# A helical minibinder for a CPCC domain protein

The target was a cysteine-rich CPCC domain-containing protein from Rhodobacterales.

Target sequence: MSDKKPNISDMFVTLIAKMEARDLSGAKDIDGWFLCPCCQQPTLTEREEYETCPLCLWIDDGQDDGDADDLLPMSENEQTLTQARANFADHGDRFTADASRDAVVQTPARKAALRYLEEVRAGKPFDIEAFHTRLAKLEEHP

Starting binder: SIEKLIERIARLEKYIFMLRLLIEEYEKAIKSGEASKEELEKKLEVIKNQLKRVIKRYIKVQKQKAIVEAAMQ

Co-folded model of the target and the binder:
């Protein structure tokens, strides 16, 4: 069969099908902040608007659990969401450990934000205002 | 960095180009009547919506680049 007669690669055909099936209308939020699909923290103002998460630096192209293992064509992230999630869990951003050393400056503000999340994991109640105060300092010292 | 912004712009331009080609191919297929018109129209809408999002991102990155360029002067 000449299913490949159109000038479309198999990756774009798969991408269109996944975007067609994607439904982010029920995306979870906390006080109006959507959860970043990479770090799962309430850092995004919208979903699927190519917003860069200030914490993990994932660019929200709309990927989530259902297509986390896909490497999207022309992705600005240049990695799967699954891989980005593992990188964040390991060292606090979406980049590989090697790339992170060049791409991410370990400012006091960044260390404080990550430390806050470590404290929450250890039992501290999550306070979204305290979290966002720390995120604002990341944006002041990029 | 300016270099990273240039790379992002080039990637976005390529993505926009490919999305426009896909739109053209789907519009031709719809006019030809060889396949289900309704299914093709649904996919065309998905592609058009993605193009709008990518163009919005492209404009934003271009503005960021312009700000960085102005600061380098």
């Amino acid at each position: 069969m000449s299913d490949k007669k159109p000038n479309i690669s198999d990756m774009f055909v798969t991408l269109i099908a996944k975007m067609e099936a994607r439904d982010l209308s029920g995306a979870k939020d906390i006080d109006g902040w959507f959860l970043c699909p990479c770090c799962q923290q309430p850092t995004l103002t919208e979903r699927e608007e190519y917003e860069t998460c200030p914490l993990c630096l994932w660019i929200d192209d709309g990927q989530d659990d259902g297509d986390a293992d896909d490497l999207l064509p022309m992705s600005e992230n240049e990695q799967t969401l699954t891989q980005a999630r593992a990188n964040f869990a390991d060292h606090g951003d979406r980049f590989t450990a090697d790339a992170s050393r060049d791409a991410v400056v370990q400012t006091p503000a960044r260390k404080a934000a990550l430390r806050y999340l470590e404290e929450v994991r250890a039992g501290k109640p999550f306070d979204i205002e305290a979290f966002h105060t720390r995120l604002a300092k990341l944006e002041e010292h990029p | 960095s300016i270099e990273k912004l240039i790379e992002r712009i080039a990637r976005l331009e390529k993505y926009i180009f490919m999305l426009r080609l896909l739109i053209e191919e789907y519009e031709k297929a719809i006019k030809s009547g060889e396949a289900s018109k309704e299914e093709l129209e649904k996919k065309l809408e998905v592609i058009k919506n993605q193009l709008k999002r990518v163009i919005k991102r492209y404009i934003k990155v271009q503005k960021q680049k312009a700000i960085v360029e102005a600061a380098m002067q």

All structures and changes in binding described here were predicted by computation, not measured.

## The target's loop from M74 to E78

Trial 1 made R11K and Y15A in the binder's first helix. Both original residues lay against target M74, and R11 also formed a salt bridge with target E78 and a hydrogen bond to the backbone of S75. The pair was expected to reduce affinity, so the starting design remained the running best. The variant could not be placed reliably on the target. Lysine has fewer hydrogen-bond donors than arginine and alanine lacks a ring, so either might have loosened this contact.

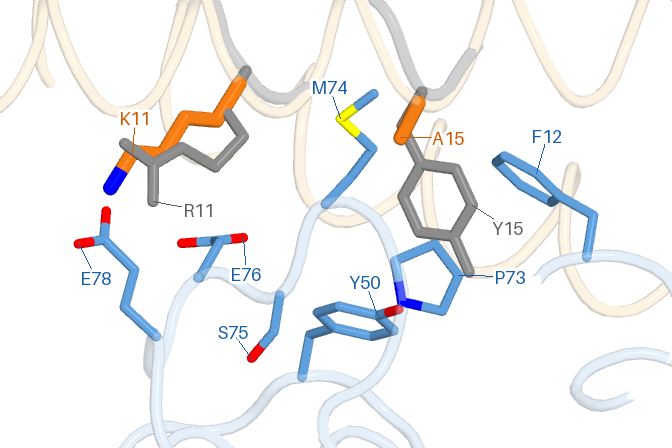
R11K and Y15A near target M74, S75 and E78, with old side chains gray, new ones orange and target residues blue. Here and below, any dashes link polar atoms that lie close in one sampled model; the description keeps to bonds found in a majority of the models.

Trial 2 combined R8N, E24R and R57Q. Binder R8 and R57 formed salt bridges with target E76 from opposite helices, R57 also leaned on target Y50, and E24 had no consistent partner. These replacements were predicted to diminish binding and were dropped. The binding geometry became uncertain, perhaps because two positive charges beside E76 were removed together.

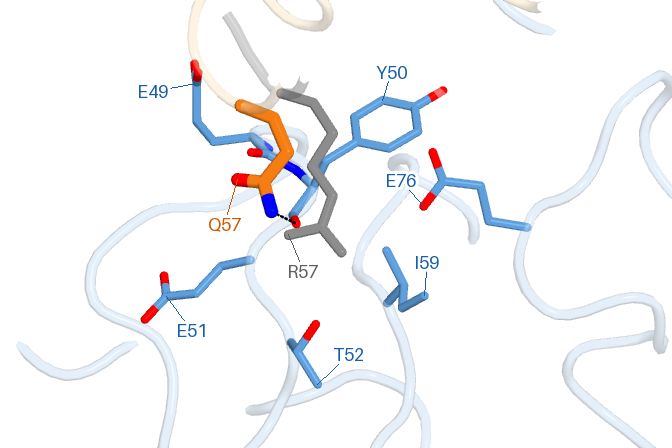
R57Q beside target Y50, I59 and E76.

Trial 3 tested R11S, L22R and K43E. Binder R11 held the target's loop, L22 covered target I8, F12 and I16, and K43 touched target I16 while pairing with E20. Reduced affinity was expected, and the running best stood. No dependable complex emerged. Serine shortened the reach to the loop, arginine brought charge to a nonpolar patch, and glutamate could repel target E20; any of these might have contributed.

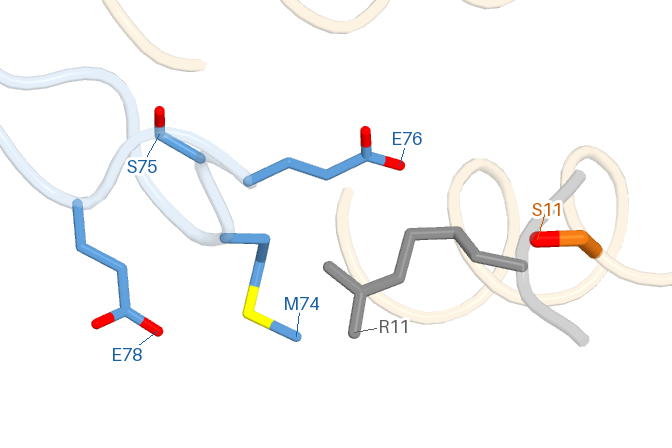
R11S near target M74, S75, E76 and E78.

## The nonpolar patch around target F12

Trial 4 introduced L22M and E25Q in the first helix. Binder L22 sat against target I8, F12 and I16, while E25 only grazed target N7. The pair was predicted to boost binding, and both replacements entered the running best. M22 retained contact with target F12, and Q25 had no lasting partner. The contacts did not explain the gain, although a flexible methionine or one less negative charge near an acidic target might have helped.

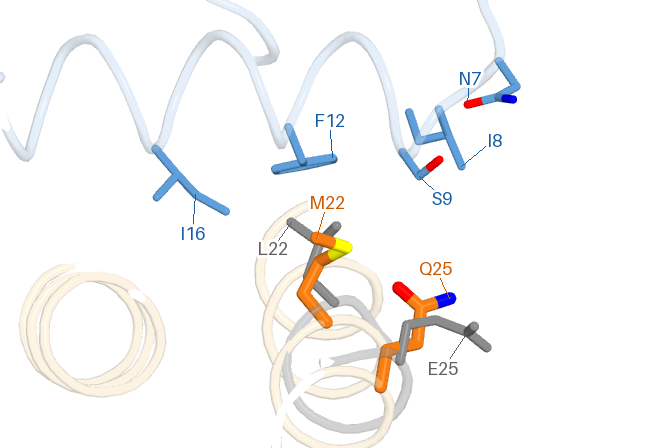
L22M and E25Q near target N7, I8, F12 and I16.

## The second helix and target E48 to Y50

Trial 5 made I47Q and R53Y in the second helix. Binder I47 rested on target I16. R53 lay along target E48 and Y50, donated a hydrogen bond to the E48 backbone, and formed salt bridges with E48 and E49. The combination was expected to reduce affinity greatly and was discarded. Its placement was unresolved. A nonpolar contact had been made polar and a charge facing the glutamates removed, both plausible costs.

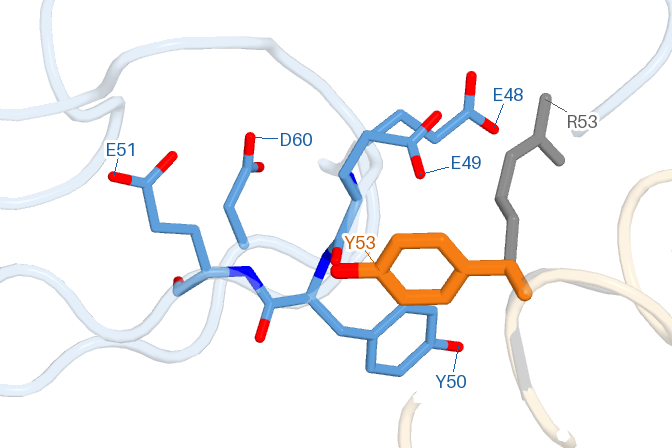
R53Y beside target E48, E49 and Y50.

Trial 6 paired Q50L with R53Y. Binder Q50 touched target M19 and hydrogen-bonded to target Y50, next to the acidic loop held by R53. Binding was predicted to diminish, leaving the running best unchanged. The model gave no trustworthy arrangement. Leucine cannot make a side-chain hydrogen bond and tyrosine cannot make a salt bridge, so lost polar interactions were a reasonable suspect.

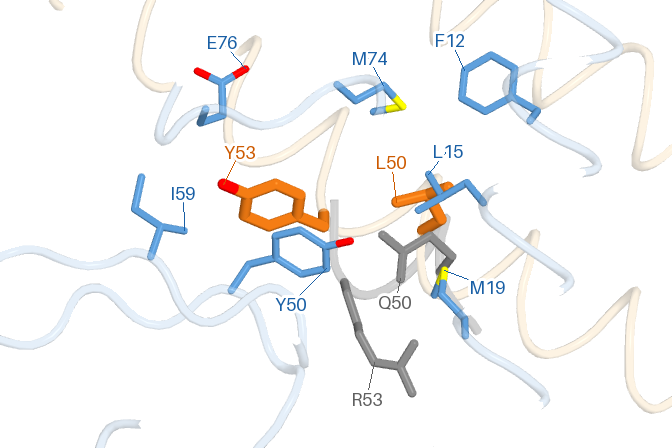
Q50L and R53Y with target M19, Y50 and E76.

Trial 7 combined Y15L and R53I. In the running best, binder Y15 nestled among target F12, L15 and M74, while R53 engaged target E48 to Y50. A large reduction in affinity was expected, and neither replacement was kept. The complex was poorly defined. Both new side chains were smaller and purely aliphatic, which suggested that hydrophobicity alone could not substitute for the ring, the charge, or both.

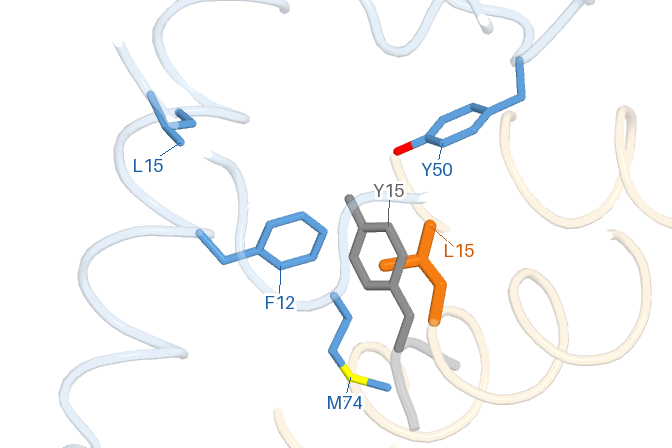
Y15L among target F12, L15, Y50 and M74.

## Contacts with target F12, I16 and Y50

Trial 8 tested Y15D, M22A and Q64E. Binder Y15 and M22 both touched target F12, with Y15 also reaching target L15 and M74; Q64 made no regular contact. The set was predicted to diminish binding and was set aside. No reliable binding mode was found. Aspartate is costly to bury among nonpolar groups, and alanine probably covered little of the patch.

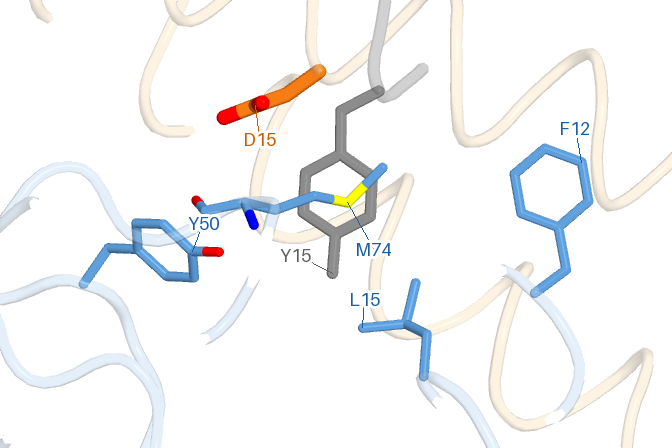
Y15D near target F12, L15 and M74.

Trial 9 made M18I and R57M. Binder M18 touched target I8 and F12, while R57 lay against target Y50, I59 and E76 and formed a salt bridge with E76. The pair was expected to reduce affinity, though with some doubt, and the running best was retained. I18 kept only target F12, and M57 only an uncharged contact with target E76. Binder Q50 gained packing against target Y50, and R53 against E49, but R53 lost its salt bridge to target E48. Thinner coverage by the new side chains might have outweighed those gains.

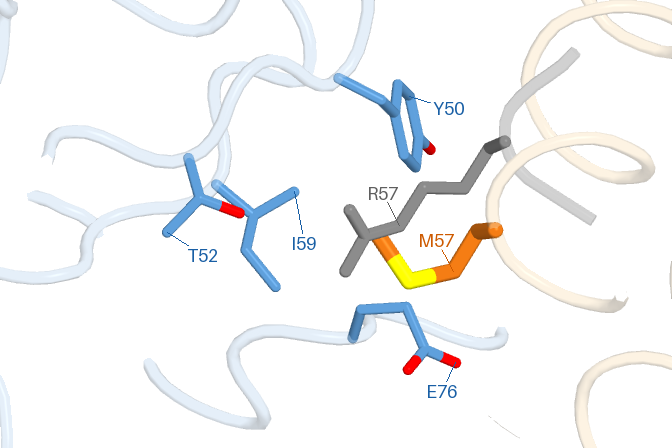
R57M near target Y50, I59 and E76.

Trial 10 introduced Y26W and I47M on either side of target I16, which binder Y26 brushed and I47 touched more fully. The prediction was for diminished binding, so both were dropped. The variant had no well-defined position on the target. Both replacements preserved nonpolar character, so shape might have mattered, but the contacts offered no clear explanation.

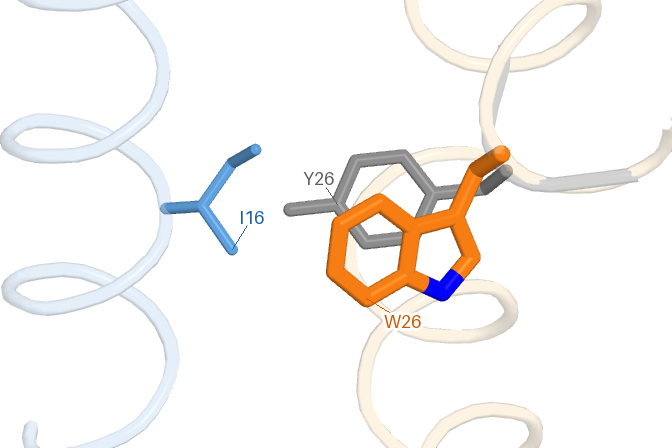
Y26W near target I16.

Trial 11 combined Y15D and A66E. Binder Y15 occupied the site formed by target F12, L15 and M74, whereas A66 had no persistent partner. Affinity was expected to fall sharply, and the running best stayed. Again the complex could not be modelled with confidence. With A66 outside the interface, exchanging the ring for a carboxylate was the likelier cause, although an effect of E66 was not excluded.

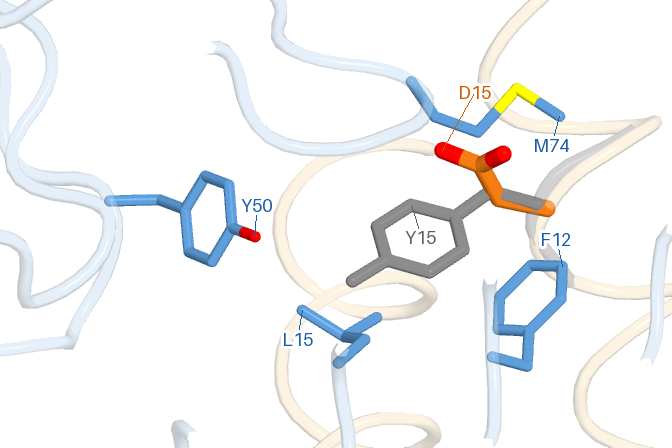
Y15D beside target F12, L15, Y50 and M74.

## The acidic residues around the site

Trial 12 made K43R, K56T and R57Y, all in the second helix. Binder K43 touched target I16 and paired with E20, K56 paired with target E49, and R57 contacted target Y50, I59 and E76, with a salt bridge to the last. Together they were predicted to boost binding greatly, and all three joined the running best.

R43 kept the salt bridge to target E20, T56 had no regular partner, and Y57 lay against target Y50 and E76. Binder R11 gained a salt bridge to target E76, and R53 gained contact with target E49. A ring beside target Y50 might have fitted well while R11 compensated for the missing charge, but no single replacement could be credited.

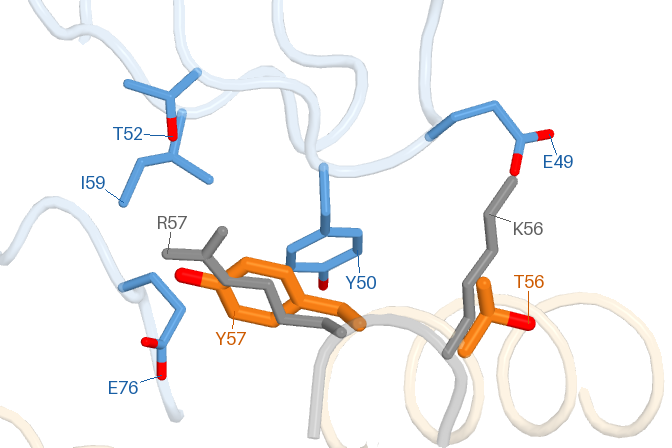
R57Y and K56T near target E49, Y50, I59 and E76.

Trial 13 tested K14F, Y15I and K42I. Binder K14 touched target M74, Y15 contacted target F12, L15 and M74, and K42 just reached target E20. The set was expected to reduce affinity substantially and was not kept. How the variant sat was unclear. Branched isoleucine might have filled the tyrosine's site poorly, consistent with the earlier losses involving position 15.

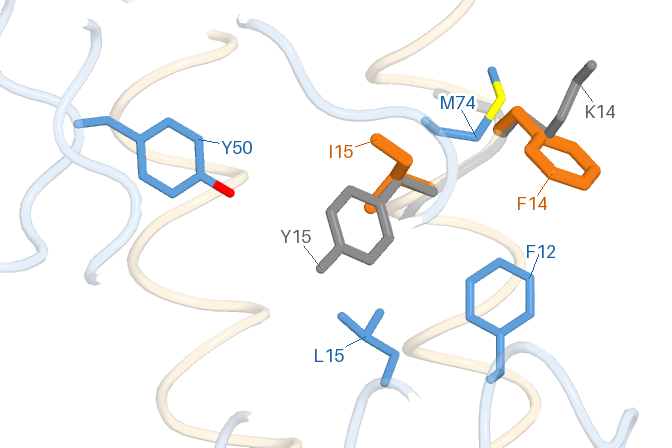
Y15I and K14F near target F12, L15 and M74.

Trial 14 combined L12K, Q25S and R53K. Binder L12 lay against target E76, Q25 skimmed target S9, and R53 contacted target E48 to Y50, including a salt bridge and a backbone hydrogen bond to E48. Binding was predicted to diminish greatly, so the running best held. No convincing complex resulted. Lysine preserved the charge at position 53, hinting that arginine's reach and flat hydrogen-bonding group mattered, though L12K could also have been responsible.

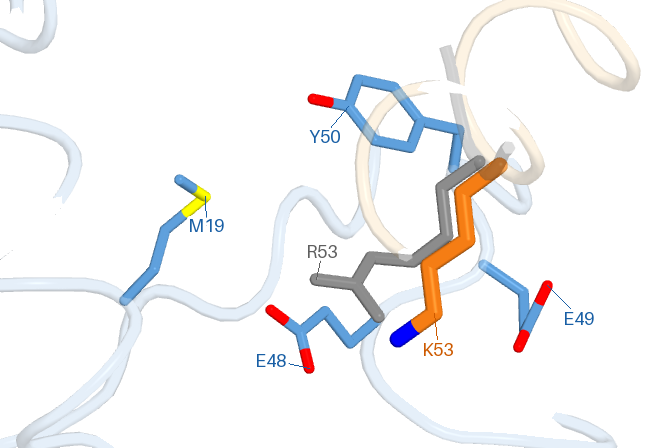
R53K beside target E48, E49 and Y50.

Trial 15 made Y26M, R43K and V46G. Binder Y26 had no stable contact by then, R43 paired with target E20, and V46 sat against target M19 and E20. A large loss of affinity was expected, and the variant was discarded.

The binder shifted. M26 reached target F12 and K43 touched target I16 while keeping the salt bridge, but G46 scarcely met target M19. Binder Y15 and M18 lost target F12, M22 lost target I16, and R53 approached the like-charged target R22. New contacts from binder M18 and L21 to target M11 and I8, respectively, apparently did not compensate. Glycine, which removes packing and tends to destabilize helices, might have prompted the movement.

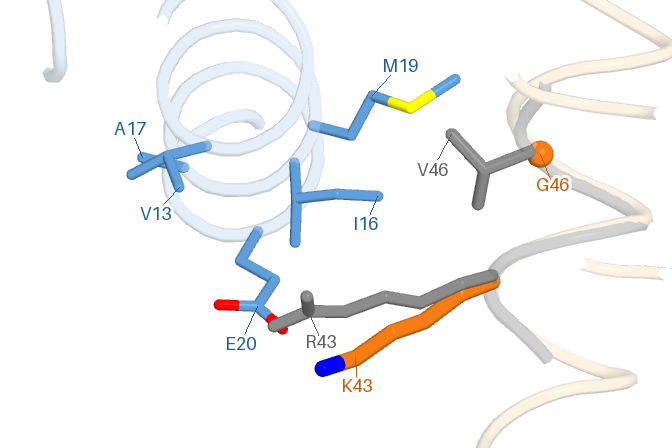
R43K and V46G near target I16, M19 and E20.

## The surface between target F12, M74 and E76

Trial 16 introduced K14F and Y57H. Binder K14 touched target M74, and Y57 rested against target Y50 and E76. The pair was expected to enhance affinity, and both were carried into the running best.

F14 spanned target F12 and M74, while H57 kept the tyrosine's contacts and added a hydrogen bond to target E76. Binder R11 regained its hydrogen bond to the target S75 backbone. Binder R8 lost packing against target E76 but also no longer lay near the like-charged target R94. Wider nonpolar coverage and the histidine's hydrogen bond might each have helped. The result also suggested that K14F was not the main problem in trial 13.

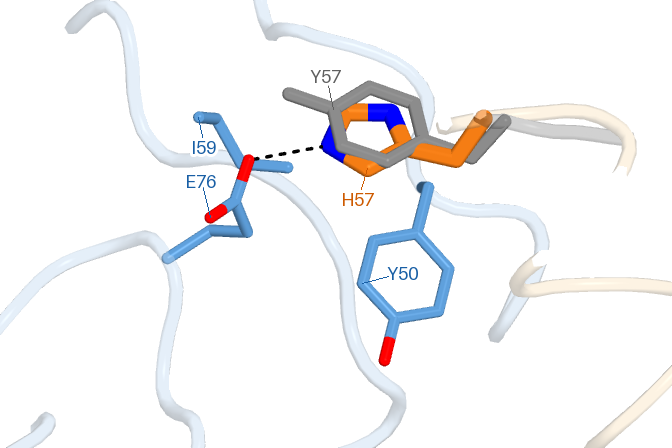
Y57H beside target Y50, I59 and E76.

Trial 17 tested Y15F, M18E and H57Q. Binder Y15 contacted target F12, L15 and M74, M18 touched target F12, and H57 lay against target Y50 and hydrogen-bonded to E76. These replacements were predicted to diminish binding greatly and were rejected.

F15 touched target P73 and M74 but left F12 and L15. E18 stayed against target F12 and hydrogen-bonded to target S9, while Q57 kept target Y50 but lost E76. Binder R11 and F14 both lost target M74. The tyrosine hydroxyl might have helped position its ring, but the charge beside target F12 and the lost hydrogen bond were equally plausible costs.

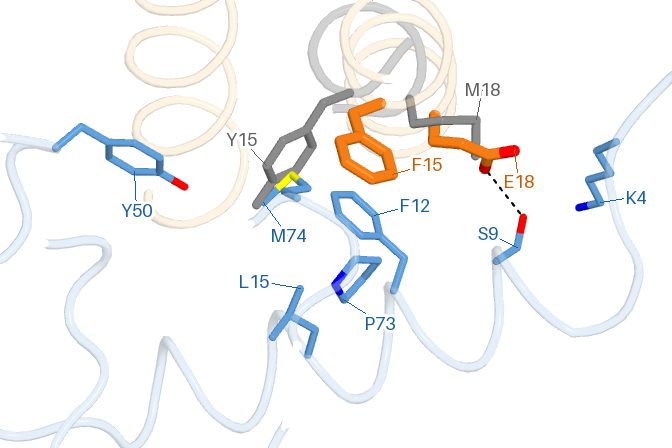
Y15F and M18E near target S9, F12, L15, P73 and M74.

## The interface as a whole

The best design came from trial 16. It carried K14F, L22M, E25Q, K43R, K56T and R57H, and was expected to have much greater affinity than the starting binder.

Final binder: SIEKLIERIARLEFYIFMLRLMIEQYEKAIKSGEASKEELEKRLEVIKNQLKRVITHYIKVQKQKAIVEAAMQ

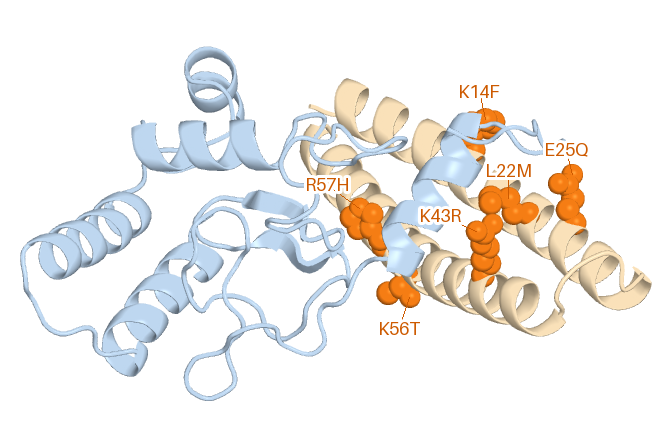
The final complex, with the target pale blue, the binder pale orange and side chains that differ from the start as orange spheres.

The predictions favored a nonpolar center bordered by partners for the target's glutamates, although the combined replacements left individual contributions uncertain. Binder F14, Y15, M18 and M22 covered target F12 and its neighbors, while V46 and I47 met target M19 and I16. Every variant that replaced Y15 had weaker predicted binding, even with phenylalanine there.

Around this center, the predictions favored arginines at binder positions 8 and 11 for target E76 and E78, at 43 for target E20, and at 53 for target E48. Binder Q50 supplied a hydrogen bond to target Y50. Position 57 appeared to suit a polar ring, with histidine lying against target Y50 and hydrogen-bonding to E76. The original salt bridges from positions 56 and 57 were dispensable in that setting.

The predictions argued against charges in the nonpolar center, very small residues at binder positions 15, 22 or 46, an acid facing target E20, and replacing R11 or R53, even with lysine.